# Nanobody edits against a Sphingomonas EthD family reductase

The target was an EthD family reductase from Sphingomonas.

Target sequence: MYKIVCLIRRLPGVTPEAFRAHYEGVHAPLALSIMPALRSRVRRYVRRFPDPLAGQVDFDVMMEMWFDDKASHEAALADLSNPDVAARIAADEAHFLDRATMRVFAVEECDSLLP

Starting nanobody, numbered sequentially along the chain: DVQLQESGGGLVQAGGSLRLSCAASGSISSFVYKGWWRQAPGKEREFVARIDSDGDTKLADSVKGRFTISIDSAENTLALQMNRLKPEDTAVYYCFAVDYWAYWGQGTQVTVSS

All structures and binding effects here were computed rather than measured, so they may be mistaken.

## Trial 1: F96→S/Y100→R

With F96→S/Y100→R in CDR3, predicted binding was much weaker than for the starting design, the first incumbent. F96 had rested against target S81, and Y100 against target H73 and V104. The variant could not be placed reliably on the target, so its contacts offered no explanation, and either lost ring could have mattered.

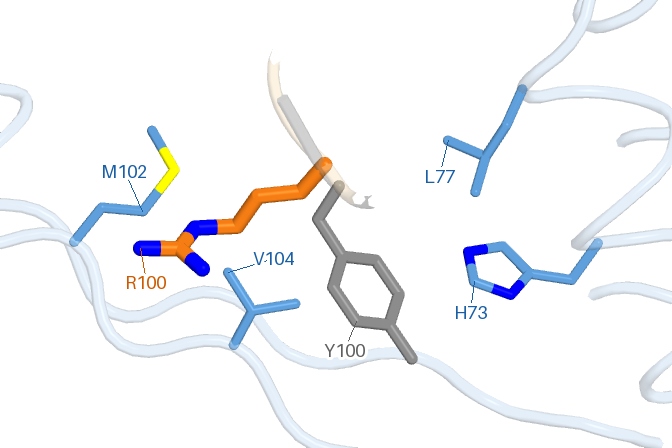
Y100→R near target H73, L77, M102 and V104, with the old side chain gray, the new one orange and target residues blue. The close-ups each come from a single predicted structure, whose polar contacts are dashed; the description keeps to bonds found in a majority of the models.

## Trial 2: Y33→M/V98→L

Computed binding went down sharply with Y33→M/V98→L. In CDR1, Y33 had hydrogen-bonded to the backbone of target E74 and lain against L77 and A78 on the same helix; methionine kept only A78. In CDR3, leucine retained valine's contacts with target L77 and L80 but lost S81. Binder W101 and A102 also lost contacts, suggesting that the loop sat less snugly.

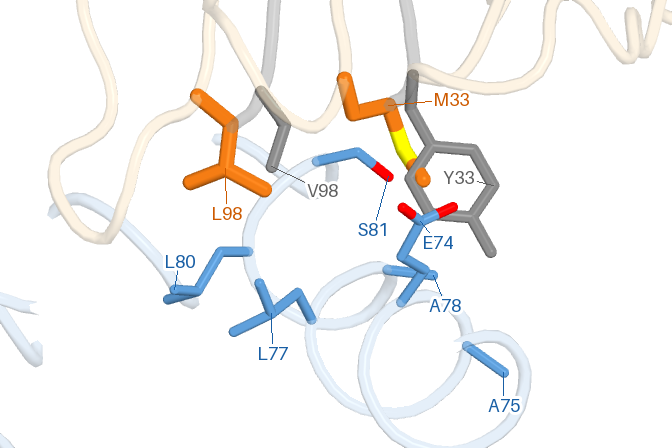
Y33→M/V98→L beside target E74, L77, A78, L80 and S81.

## Trial 3: S53→N/F96→T

The S53→N/F96→T variant was predicted to bind far more weakly. S53 in CDR2 had only grazed target E74, and F96 had covered target S81; neither replacement made a lasting contact. Binder W101 again left target V104, and binder A102 left L80. The smaller threonine may have supported CDR3 poorly, although the edits were not separated.

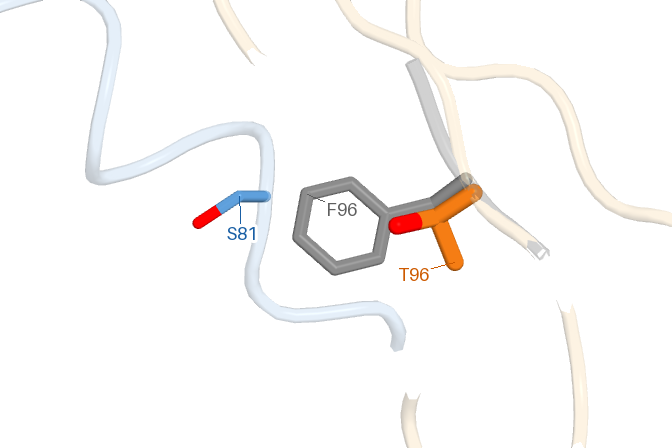
F96→T beside target S81.

## Trial 4: Y100→F

Y100→F made predicted binding stronger and became the incumbent. Without its hydroxyl, this CDR3 ring stayed on target V104 and exchanged H73 for M65. Both M65 and V104 are nonpolar strand residues, so phenylalanine plausibly fitted them without the cost of burying a polar group.

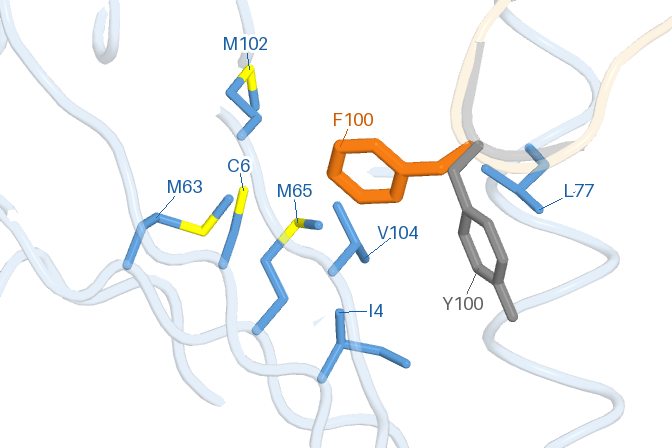
Y100→F among target I4, M63, M65, L77 and V104.

## Trial 5: F96→S

On its own, F96→S sent computed binding down. Phenylalanine had pressed against target S81, whereas serine scarcely reached it. A small polar side chain apparently could not replace the ring's broad surface, which may also explain part of the first trial's loss.

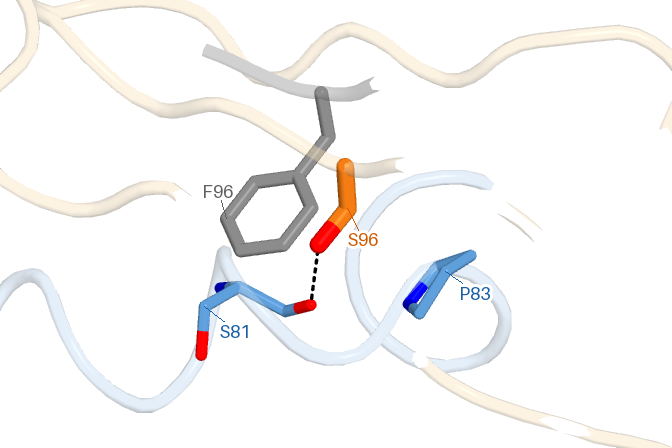
F96→S near target S81 and P83.

## Trial 6: F100→L

Predicted binding was about unchanged by F100→L, and the incumbent kept F100. Leucine held on to target V104 but gave up M65. This suggested that a nonpolar side chain could serve here without being aromatic, and that the M65 contact alone did not explain phenylalanine's advantage over tyrosine.

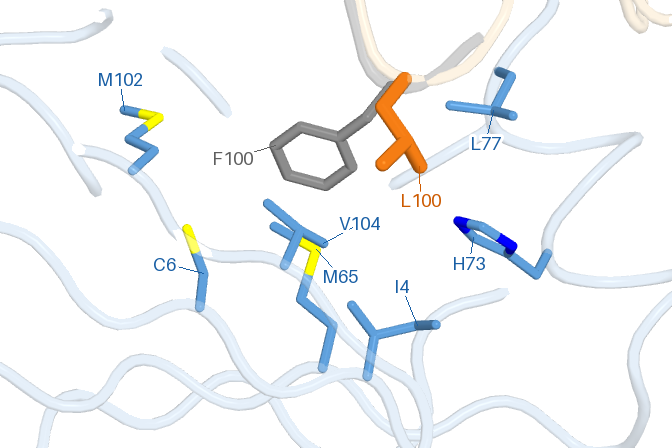
F100→L near target M65, H73, L77 and V104.

## Trial 7: Y33→F/R50→K

Y33→F/R50→K left computed binding roughly level, and neither edit was kept. F33 still lay on target L77 and A78, but lost E74 and the backbone hydrogen bond. In CDR2, R50 had hydrogen-bonded to target S81, while lysine only brushed A78 and S81. Binder V98 also slipped off S81. Both hydrogen bonds therefore looked dispensable, at least with a ring still at position 33.

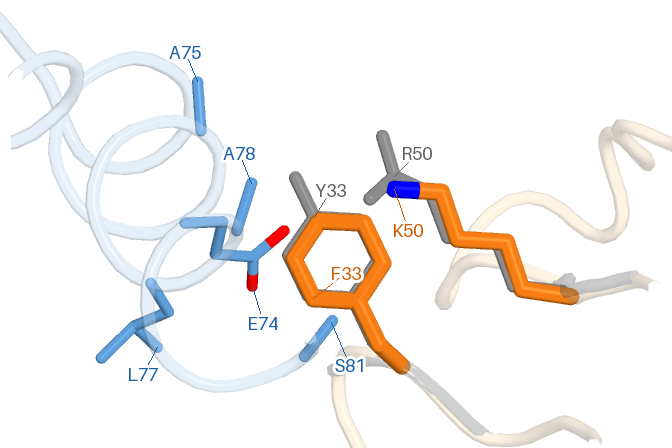
Y33→F/R50→K beside target E74, L77, A78 and S81.

## Trial 8: Y33→Q

The nanobody was predicted to bind more weakly with Y33→Q. Glutamine touched only target A78, giving up E74 and L77, and binder R50 lost its hydrogen bond to S81. Since the previous trial had tolerated losing both hydrogen bonds, the likelier cost was replacing a flat ring on the helix with a flexible polar chain.

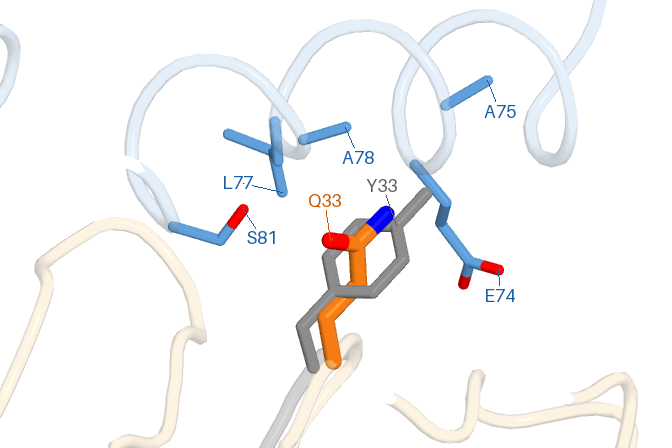
Y33→Q near target E74, L77 and A78.

## Trial 9: V32→K/Y33→M

For the CDR1 pair V32→K/Y33→M, predicted binding was weaker. Lysine preserved valine's contacts with target E74 and L77 but brought a positive charge close to target K70. Methionine reached L77 and A78 but not E74, and binder V98 picked up L77. Charge repulsion, loss of the ring or both could have been responsible.

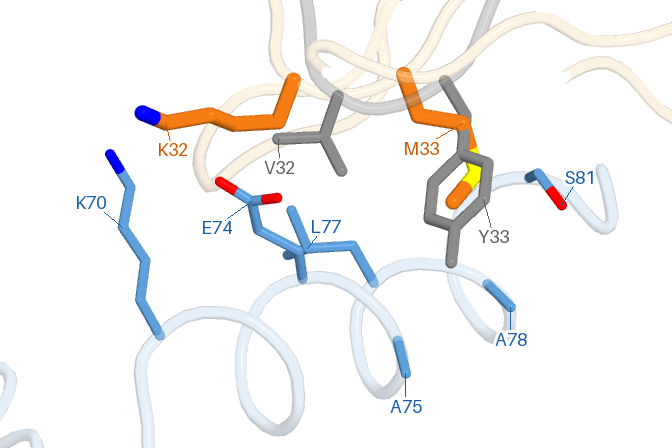
V32→K/Y33→M near target K70, E74, L77 and A78.

## Trial 10: Y33→D

Computed binding fell with Y33→D. Aspartate traded all of tyrosine's contacts with target E74, L77 and A78 for a hydrogen bond to S81, while binder R50 lost its own bond to that serine. Binder V98 gained L77, but a short, charged side chain seemed a poor cover for this nonpolar patch of helix.

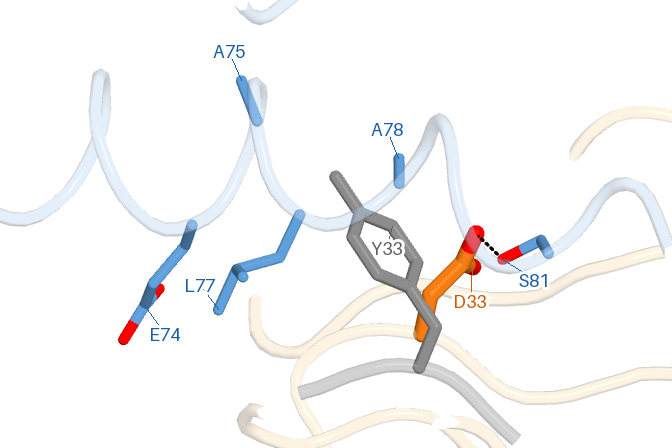
Y33→D near target E74, L77, A78 and S81.

## Trial 11: T57→I/W101→F

With T57→I/W101→F the design was predicted to bind more tightly, and both edits entered the incumbent. Position 57 in CDR2 had no persistent target contact before or after. In CDR3, F101 lay against target R99 and M102, just as W101 had in the previous incumbent. The contacts did not explain the gain, and neither edit could be credited alone.

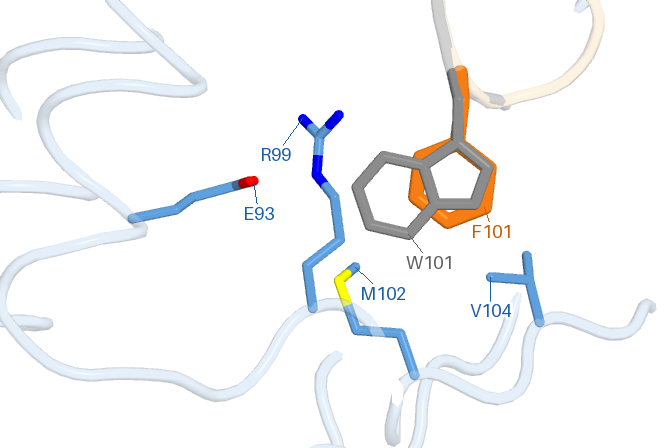
W101→F near target E93, R99, M102 and V104.

## Trial 12: V32→E/F96→M

Predicted binding became much weaker with V32→E/F96→M. Glutamate still touched target E74 and L77, but now set a negative charge beside that of E74. Methionine kept the contact with target S81, and framework W37 added one there. Repulsion was a plausible cause, though a flexible chain replacing the F96 ring may also have contributed.

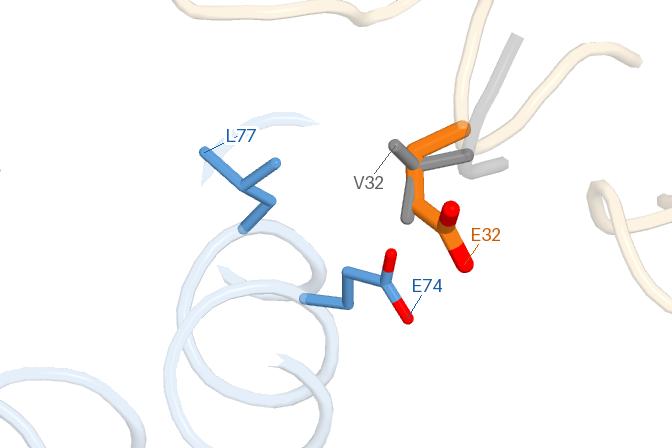
V32→E beside target E74 and L77.

## Trial 13: Y33→F/F96→L

Y33→F/F96→L lowered computed binding. F33 lost target E74 and its hydrogen bond, kept L77 and A78, and added S81, which L96 also touched. Because Y33→F had been tolerated in an earlier pair, suspicion fell on F96→L, although the background differed. Merely reaching S81 may not be enough at position 96.

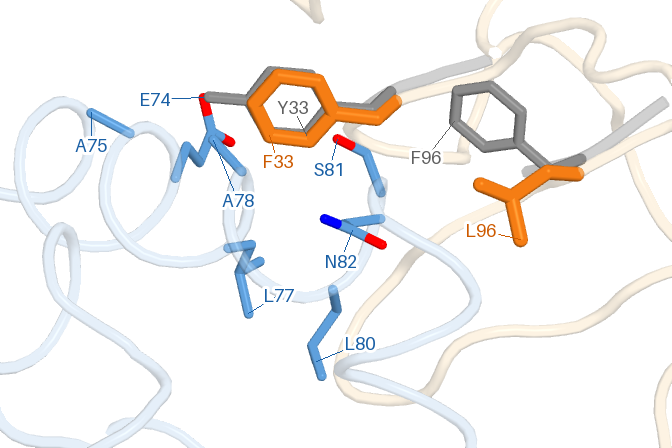
Y33→F/F96→L near target E74, L77, A78, L80 and S81.

## Trial 14: R50→D

R50→D made little difference to predicted binding and was not carried forward. Aspartate lost arginine's hydrogen bond to target S81 and found no stable partner. Elsewhere, binder W37 settled against S81 and binder S53 hydrogen-bonded to target E74. These may have compensated, but tolerance of a charge reversal suggested that R50 was not essential.

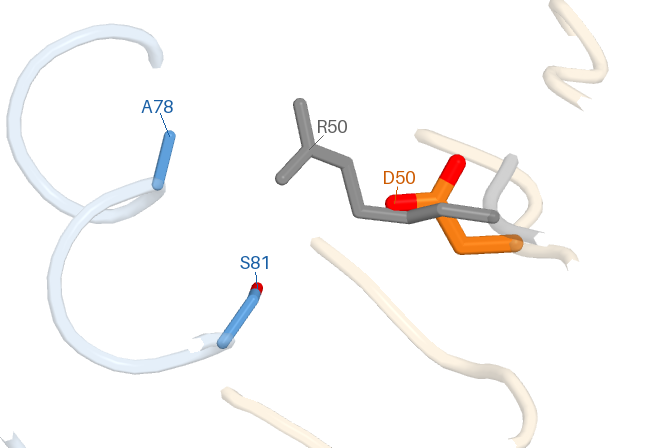
R50→D near target A78 and S81.

## Trial 15: Y33→D

Applied to the incumbent carrying I57 and F101, Y33→D drove computed binding far down. As before, aspartate abandoned target E74, L77 and A78 and bonded to S81, while binder R50 lost that bond. Binder S53 gained a hydrogen bond to E74 and V98 reached L77, yet these apparently could not replace the ring. The contacts did not explain the larger drop this time.

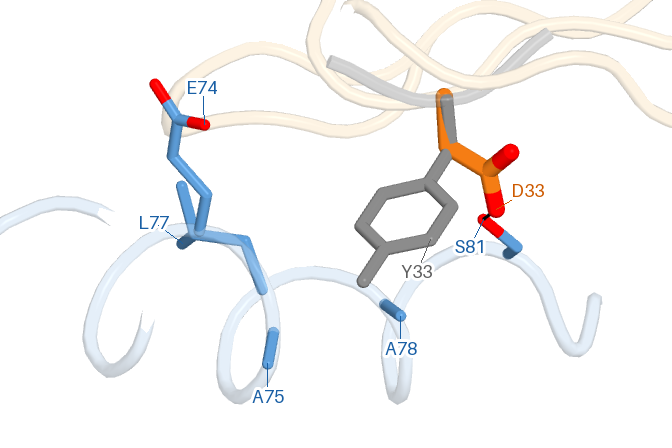
Y33→D beside target E74, L77, A78 and S81.

## Trial 16: V32→T/F100→L

The V32→T/F100→L variant was predicted to bind more weakly. Threonine kept valine's contacts with target E74 and L77, while leucine again retained V104 and lost M65. F100→L alone had been neutral on an earlier incumbent, so the cost may have come from placing a hydroxyl near nonpolar L77, or from the combination.

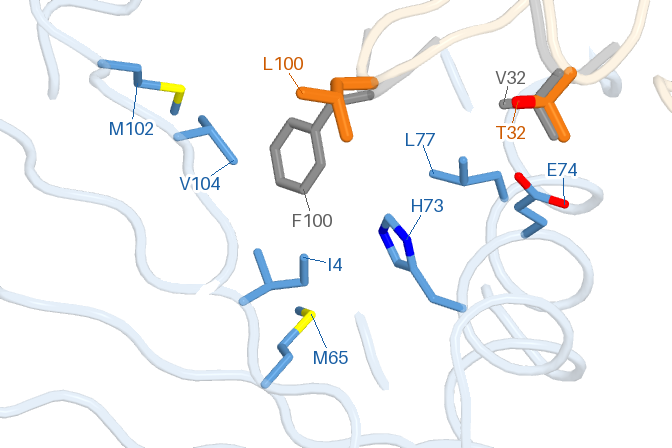
V32→T/F100→L near target M65, E74, L77 and V104.

## Trial 17: V98→A/F100→W

Computed binding went down with V98→A/F100→W. Tryptophan reached widely, touching target I4, M63, M65, H73, L77 and V104 and hydrogen-bonding to H73. Alanine, however, kept only S81 and lost L80. Binder F101 left target R99, and binder D54 came close to the like-charged target E74. The bulky ring may have shifted the fit, or alanine may have left a gap; the extra contacts brought no net benefit.

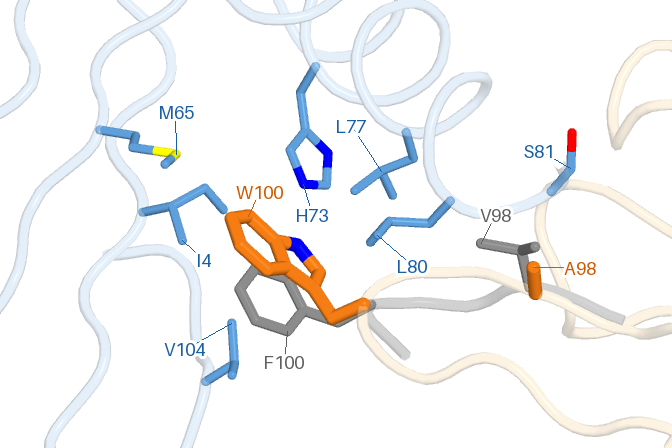
V98→A/F100→W among target I4, M65, H73, L77, L80, S81 and V104.

## Trial 18: F101→Y

Predicted binding was weaker after F101→Y, so the incumbent stood. Tyrosine lay against target R99 and M102 just as phenylalanine had, leaving no obvious explanation in the contacts. Its hydroxyl may have been partly buried without finding a hydrogen-bond partner.

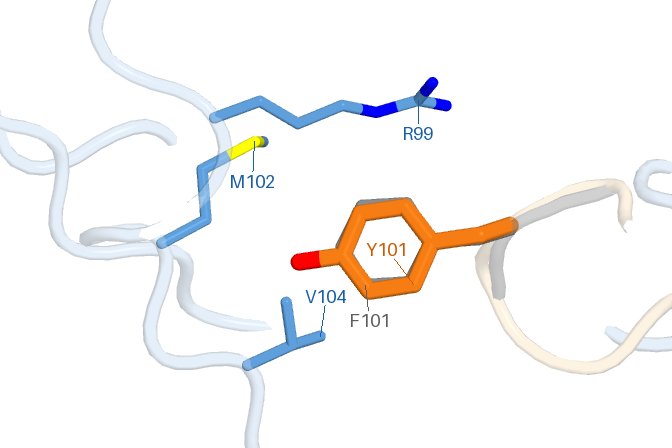
F101→Y beside target R99, M102 and V104.

## The final design and what this target wants

The best design came from trial 11 and carried T57→I/Y100→F/W101→F. It was predicted to bind much more tightly than the start, with a confidently modelled interface.

Final sequence: DVQLQESGGGLVQAGGSLRLSCAASGSISSFVYKGWWRQAPGKEREFVARIDSDGDIKLADSVKGRFTISIDSAENTLALQMNRLKPEDTAVYYCFAVDFFAYWGQGTQVTVSS

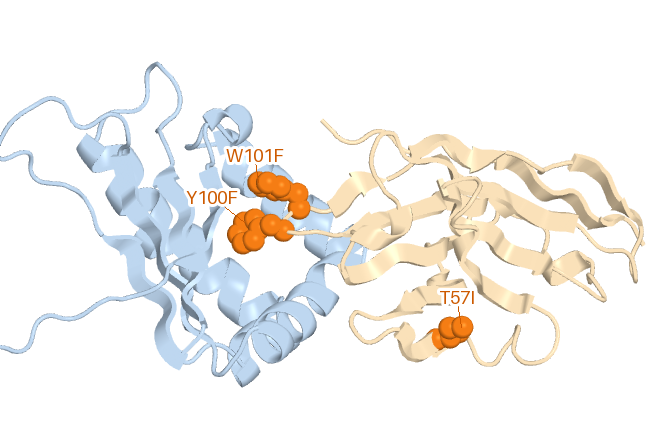
The final complex, with the target pale blue, the binder pale orange and the side chains changed by T57→I/Y100→F/W101→F as orange spheres.

The predictions favored nonpolar coverage of the target helix from E74 to S81. Binder position 33 wanted an aromatic ring over L77 and A78: tyrosine stayed, phenylalanine was tolerated in one pair, and glutamine and aspartate weakened predicted binding. Position 96 did best with phenylalanine against S81. Valine remained the choice at 32 and 98, although alternatives appeared only in paired edits. Charge at 32 looked risky, with target K70 and E74 both nearby.

At binder position 100, the predictions favored a hydrophobic side chain facing target M65 and V104, with phenylalanine ahead of tyrosine and leucine comparable as a lone edit. At 101, phenylalanine against target R99 and M102 also beat tyrosine. I57 came along with F101, so its own value stayed unknown.

The unedited framework completed the modelled interface. Binder W37, R45 and W104 gathered around target P83, with W37 hydrogen-bonded to the S81 backbone and R45 forming a salt bridge to D84. Binder R50, by contrast, appeared replaceable. Overall, the predictions favored keeping the rings at 33 and 96, avoiding hydroxyls on the rings at 100 and 101, and not trading nonpolar packing for an extra hydrogen bond.